A mostly nonpolar protein surface poses a problem of fit: a binder must cover its aliphatic and aromatic side chains closely while accommodating the charged groups among them. The site on this SWIM-type domain-containing protein from Thermoprotei was such a surface, assembled from helices, strands and loops. Every structure and binding outcome described here was predicted by computation, not measured.

Target sequence: MTVNYKIVKESLQSSTNLSSLSDRVWESLHERRVLRLTCGETYFWIFSSRERDYLIIPKVYCSCMDFELNVIMRGSKKYCYHLITQYIAEVRGMFRELRINDELLRDVIIEVLYVGRSNTLRKLMMQ

Starting 70-residue minibinder: DSIDEDERVIKKLVTIVIALIEFTDDDSFIVRIDDDDDTFVVTSPGDTVKTTPVSPDDLLDLLFKLPRMQ

Modelled complex:
Amino acid sequence: MTVNYKIVKESLQSSTNLSSLSDRVWESLHERRVLRLTCGETYFWIFSSRERDYLIIPKVYCSCMDFELNVIMRGSKKYCYHLITQYIAEVRGMFRELRINDELLRDVIIEVLYVGRSNTLRKLMMQ
Amino acid sequence: DSIDEDERVIKKLVTIVIALIEFTDDDSFIVRIDDDDDTFVVTSPGDTVKTTPVSPDDLLDLLFKLPRMQ
Repeated sequence: MTVNYKIVKESLQSSTNLSSLSDRVWESLHERRVLRLTCGETYFWIFSSRERDYLIIPKVYCSCMDFELNVIMRGSKKYCYHLITQYIAEVRGMFRELRINDELLRDVIIEVLYVGRSNTLRKLMMQ
Repeated sequence: DSIDEDERVIKKLVTIVIALIEFTDDDSFIVRIDDDDDTFVVTSPGDTVKTTPVSPDDLLDLLFKLPRMQ
């Protein structure tokens, strides 16, 4: 099964009609669930929900099951809800940025990929 | 079983690395998987990294070196 990342990118970029976005997307934007974790010039995007965290590579990847099953394996969807939310968040500046060191950033990514939820991130968000 | 979890995470990291390279259109990076032993090979100018997927840390190190999308 092959993902065509150019089609994902084009589909997201053509999704500029803000009135067609679901309430779920708008709620996530206003709640600032989209995060950019930055260490120097390196950064990664995280969609942080109440119970789970997802690693996002803008326009091309999300670590959620919907992306894996329906975008990558089945090809029945062009992108997941998290990708469109991150795209709008980035374009409109509706995200939080957390500047952290390299070790913490690596810990967050590993926890997201292994567990689907980062306790390190939760501690960082609590201060 | 931690070995099965490592394989799952390695596959995710491989997918991420491939997606980043294809998205950036940076022809200086060449990515292939050697069918003989499932070795993940990334070639860049002046450097060749071969990873048999035994550790997510090796792939994470590579991921931190890849260019970021705008």

The binder's first helix ran from target Leu113 and Tyr114 past Ile57 and Tyr61 to Tyr5 and Val60. Its second helix covered target Phe44, Arg106, Ile109 and Ile110. Each round applied replacements to the reference, the best design so far.

## Round 1: E5G, Q70H

E5G with Q70H was predicted to be neutral. Binder Glu5 had rested against target Tyr114, which glycine only grazed, so that contact appeared dispensable. Neither residue at binder position 70 engaged the target steadily. The starting design remained the reference.

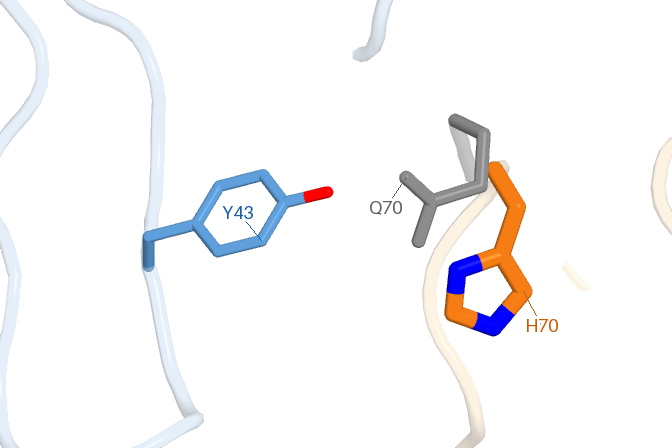
Q70H near target Tyr43, with the old side chain gray, the new one orange and target residues blue. In every panel, a dashed line is a polar contact in that particular model; the description keeps to bonds found in a majority of the models.

## Round 2: R8S, F23M

R8S and F23M left predicted affinity about level and were not kept. Serine gave up the hydrogen bonds from binder Arg8 to the backbone of target Leu113 and Tyr114. Binder Met23 retained target Val60 and exchanged Lys59 for Tyr5, suggesting that a flexible nonpolar chain could substitute for the ring.

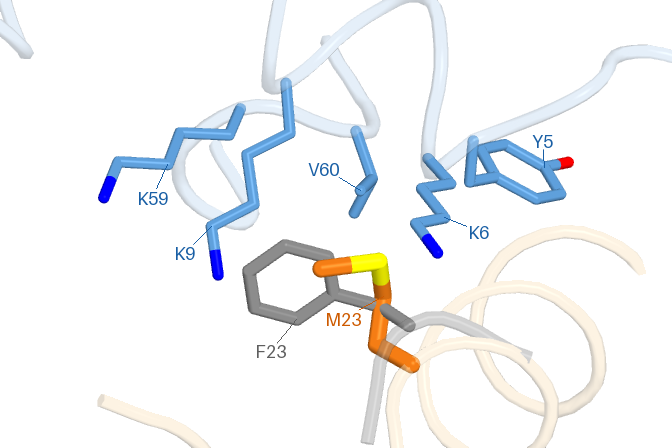
F23M with target Tyr5, Lys59 and Val60.

## Round 3: V9M, A19M

With V9M and A19M, predicted affinity decreased. Binder Met9 added target Ile110 to its neighbours, while Met19 left target Tyr5 and reached Tyr61 and Phe67. New hydrogen bonds formed elsewhere, but binder Leu60 lost target Ile109. The contacts did not clearly explain the decline, and the pair was dropped.

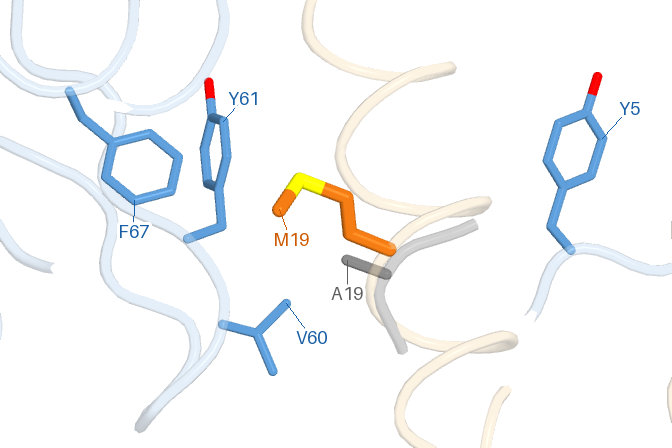
A19M with target Tyr5, Val60, Tyr61 and Phe67.

## Round 4: R8D, V9A, L63I, R68E

The variant carrying R8D, V9A, L63I and R68E was predicted to bind worse and was discarded. Both acids lost the backbone hydrogen bonds their arginines had made to the target. Binder Ala9 no longer reached target Leu113, although Ile63 still met target Phe44. Thinner nonpolar coverage may have contributed.

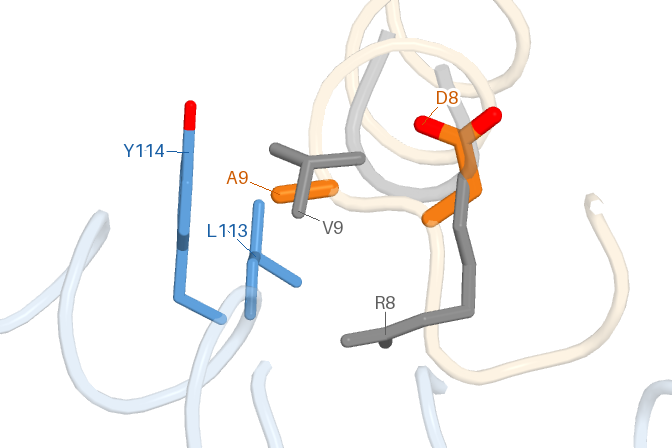
V9A and R8D with target Leu113 and Tyr114.

## Round 5: I16L, Q70D

I16L plus Q70D was predicted to be deleterious. Binder Leu16 kept target Ile57 and Tyr61 and added Leu55, while binder Asp70 gained a hydrogen bond to target Tyr43. These apparent gains left the result unexplained, and the reference stood.

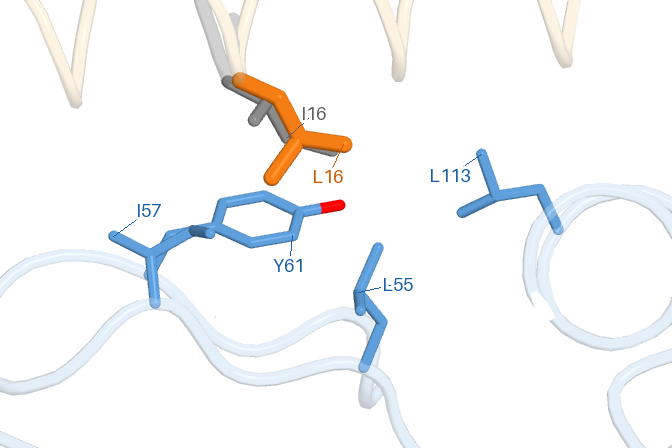
I16L with target Leu55, Ile57, Tyr61 and Leu113.

## Round 6: D6M, I16L, D61V, R68I

Predicted affinity fell sharply with D6M, I16L, D61V and R68I. The rejected variant could not be placed reliably on the target. Nonpolar side chains could not supply binder Asp6's hydrogen bond to target Tyr114 or binder Asp61's salt bridge with target Arg106, a plausible cost.

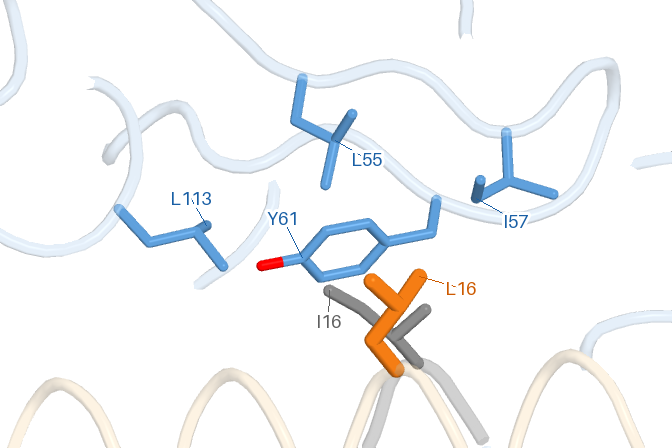
I16L beside target Leu55, Ile57, Tyr61 and Leu113.

## Round 7: A19V, L60I, D61E, F64H

A19V, L60I, D61E and F64H together were predicted to bind far worse and were dropped. No dependable binding mode emerged. Binder Phe64 had lain among target Thr42, Phe44, Leu105, Arg106 and Ile109, a largely nonpolar setting that probably suited histidine poorly. Valine and isoleucine, branched near the backbone, also favor helices less than the residues they replaced.

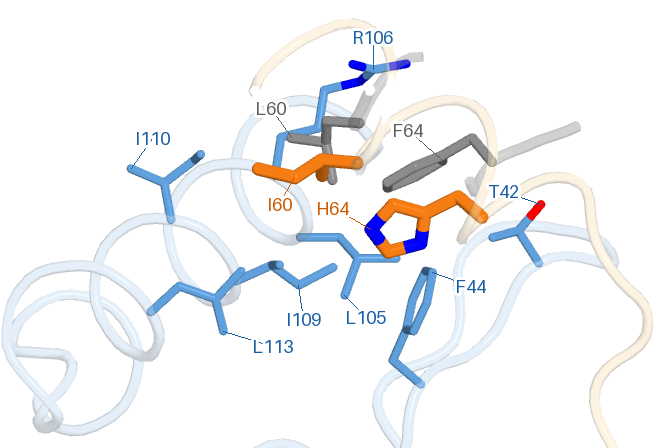
F64H and L60I, overlaid on the earlier pose, with target Phe44, Leu105, Arg106, Ile109 and Ile110.

## Round 8: D25E, R68I

Predicted affinity hardly moved with D25E and R68I, which were not adopted. Binder Glu25 only brushed target Lys6. Binder Ile68 lay against target Thr42 and Tyr43 without arginine's hydrogen bond, suggesting that this bond was not essential.

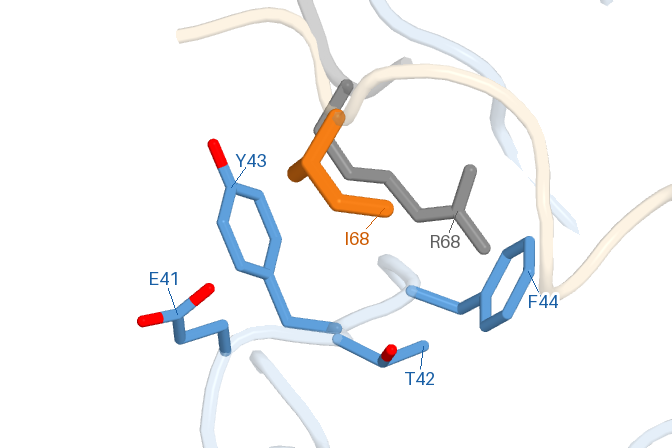
R68I with target Glu41, Thr42, Tyr43 and Phe44.

## Round 9: K12R, F23Y, L60V, M69F

The set K12R, F23Y, L60V and M69F was predicted to be strongly deleterious and was discarded. Its position on the target was uncertain. Valine shortened binder Leu60, which had covered target Arg106, Ile109 and Ile110, and tyrosine added a hydroxyl to a ring beside target Val60. Neither effect was isolated.

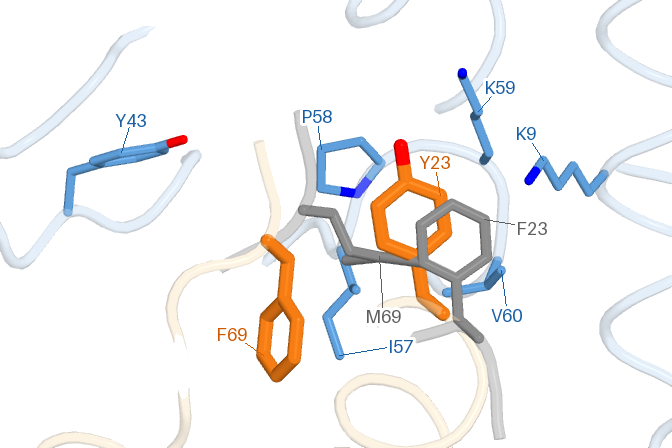
F23Y and M69F with target Tyr43, Ile57, Lys59 and Val60.

## Round 10: D6S, A19P, V31L, L63A

D6S, A19P, V31L and L63A brought a large decrease in predicted affinity, leaving the reference unchanged. No trustworthy complex was obtained. Proline lacks the amide hydrogen needed within a helix and may have distorted the binder's first one, while alanine removed most of the side chain that had met target Phe44.

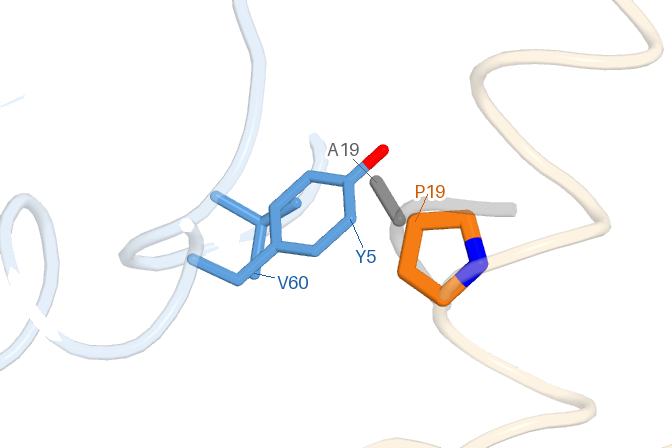
A19P with target Tyr5 and Val60.

## Round 11: V9P, L20Q, E22Y, F64M

With V9P, L20Q, E22Y and F64M, the binder was predicted to bind much worse, and the set was rejected. Its docking was unresolved. Possible causes included a proline in the first helix, a polar glutamine facing target Ile57, and the loss of binder Phe64's ring.

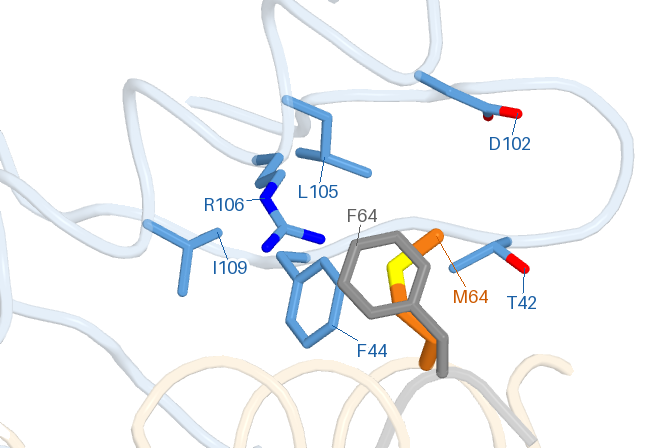
F64M with target Thr42, Phe44, Leu105, Arg106 and Ile109.

## Round 12: I16M, A19L

I16M and A19L increased predicted affinity, and this variant became the reference. Binder Met16 kept target Ile57 and Tyr61 while extending to Leu55 and Leu113. Binder Leu19 retained target Tyr5 and Val60 and added Phe67, and binder Ile18 now met target Tyr5 too.

The pair probably filled the nonpolar surface more completely. Size alone seemed insufficient, because Leu16 and Met19 had also gained neighbours in variants predicted to bind worse. Neither replacement was tested singly.

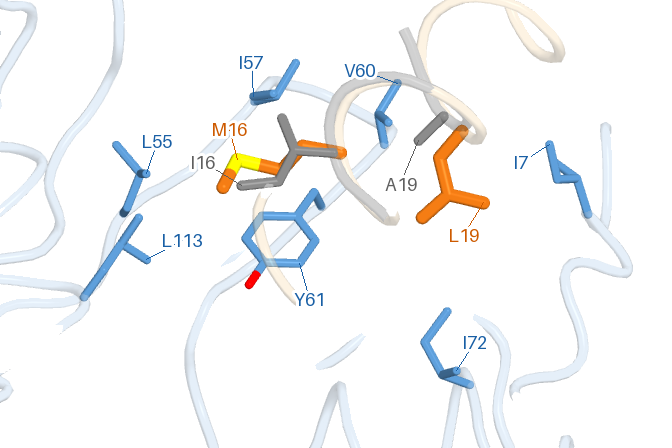
I16M and A19L with target Leu55, Ile57, Val60, Tyr61 and Leu113.

## Round 13: K11H, D25N

K11H with D25N made little difference to predicted binding and was not retained. Binder position 11 had no lasting target contact either way. Asparagine removed the salt bridge that binder Asp25 made with target Lys9 in this reference, so that loop interaction seemed to contribute little.

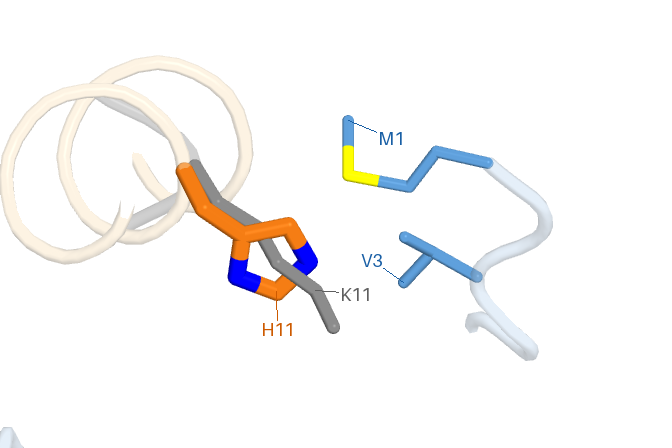
K11H with target Met1 and Val3.

## Round 14: K12Y, F64Y

K12Y and F64Y lowered predicted affinity and were set aside. The binder adopted a different pose. Its Tyr12, replacing a marginally engaged lysine, met target Phe44 and Ile57, while its Tyr64 left the phenylalanine's site for target Met1, Glu68 and Ile72. The original site may have disfavored a hydroxyl, or the new ring at position 12 may have driven the move.

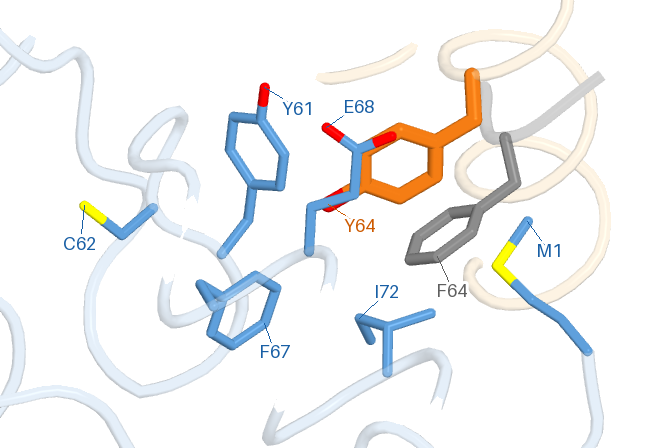
F64Y, with the old binder overlaid on the new pose, near target Met1, Glu68 and Ile72.

## Round 15: L19I, E22L, L60Y, F64E

The combination of L19I, E22L, L60Y and F64E was predicted to be severely deleterious and was not kept. No credible placement was found. Glutamate at binder position 64 would have put a charge beside target Phe44, Leu105 and Ile109, and tyrosine at binder position 60 may have crowded target Ile109 and Ile110.

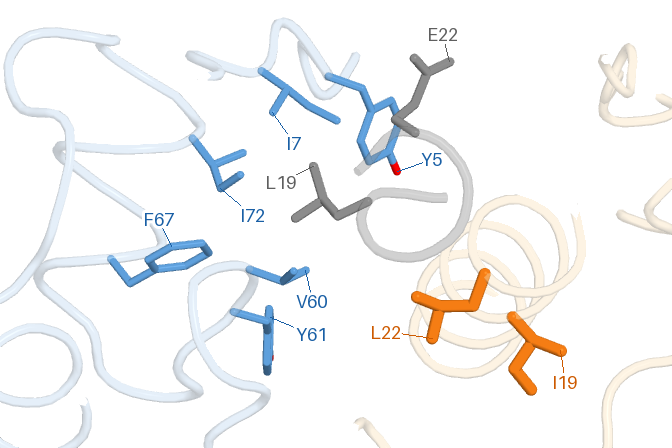
L19I and E22L, overlaid on the earlier pose, with target Tyr5, Ile7, Val60 and Phe67.

## Round 16: D4E, L20M, D58R, Q70L

The variant with D4E, L20M, D58R and Q70L was predicted to bind better and became the reference. Binder Met20 lay against target Ile57 as leucine had, the other new residues made no sustained target contact, and binder Arg68 lost its hold on target Tyr43. The contacts offered no clear reason for the gain.

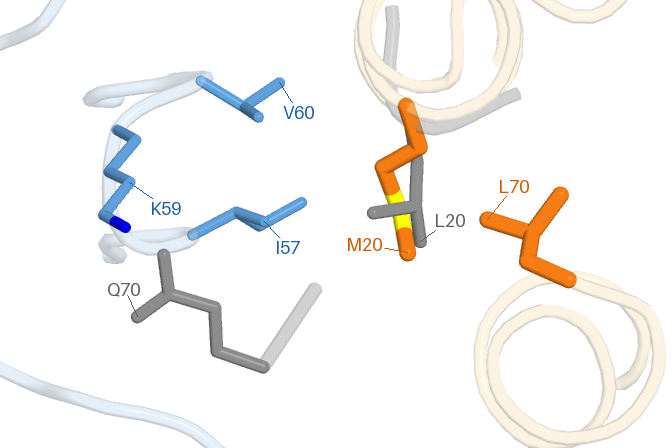
L20M and Q70L with target Ile57, Lys59 and Val60.

## Round 17: L13Q, P67V

Predicted affinity dropped steeply with L13Q and P67V, so the reference stood. Binder Gln13 hydrogen-bonded to target Tyr114 instead of covering Leu113, and binder Val67 newly met target Phe44. The pose shifted: binder Glu5, Asp6 and Val9 lost contacts at target Leu113 or Tyr114, and binder Lys12 approached the like-charged target Arg52. A polar side chain may have unseated this nonpolar patch.

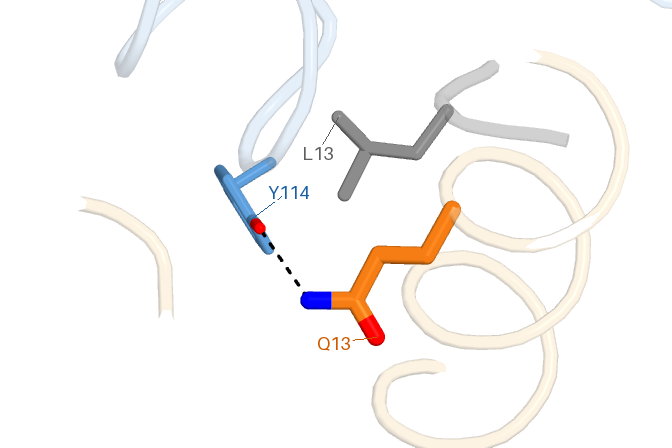
L13Q with target Tyr114, the old binder overlaid on the new pose.

## Round 18: R8K, L63A

R8K and L63A were predicted to bind far worse and were rejected. Binder position 8 lacked a steady target contact both before and after. Binder Ala63 scarcely reached target Phe44, and binder Met16 lost target Leu113, although binder Asp6 settled against target Tyr114. Uncovering Phe44 was the likelier cause.

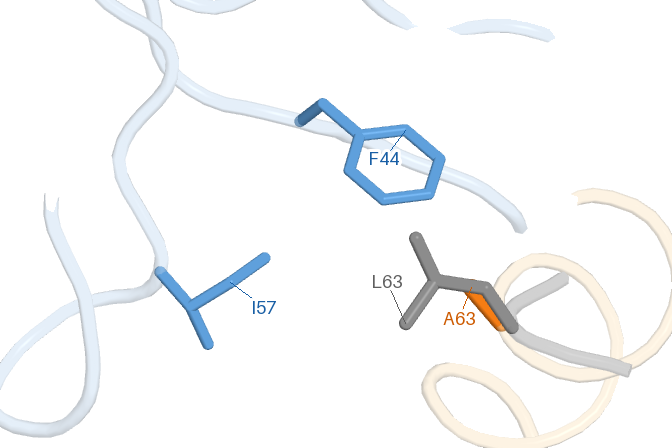
L63A with target Phe44 and Ile57.

## The resulting design

The best design came from round 16 and carried D4E, I16M, A19L, L20M, D58R and Q70L. It was predicted to bind far better than the start, with a confidently modelled interface.

Final sequence: DSIEEDERVIKKLVTMVILMIEFTDDDSFIVRIDDDDDTFVVTSPGDTVKTTPVSPDRLLDLLFKLPRML

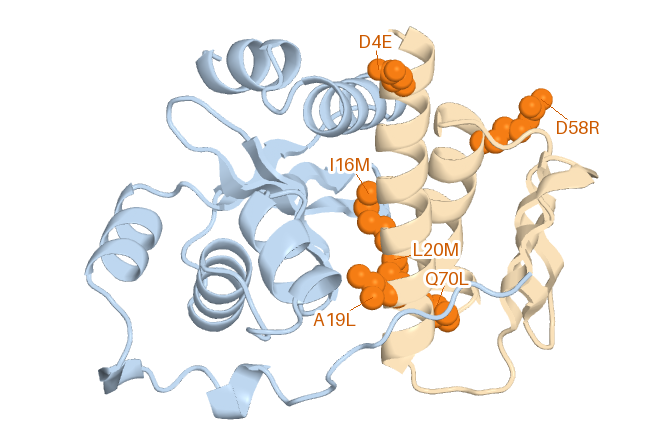
The final complex, with the target pale blue, the binder pale orange and side chains differing from the start as orange spheres.

## What the target wanted

The predictions favored continuous nonpolar coverage from both helices. On the first, binder Val9 and Leu13 covered target Leu113, Met16 spanned target Leu55, Ile57, Tyr61 and Leu113, and Leu19 met target Ile7, Val60 and Phe67. Binder Met20 and Phe23 continued over target Ile57 and Val60, respectively.

On the second helix, they favored binder Leu60 against target Ile109 and Ile110, Leu63 against target Phe44, and Phe64 between target Phe44, Leu105 and Ile109. Binder Asp6 and Asp61 supplied acidic partners for target Tyr114 and Arg106, while binder positions 5, 8, 25 and 68 tolerated some change.

The predictions disfavored variants with proline in the first helix, polar residues at binder positions 13, 20 or 64, or shorter side chains at 9, 60 or 63. Because replacements always came in groups, these single-position preferences remained inferences.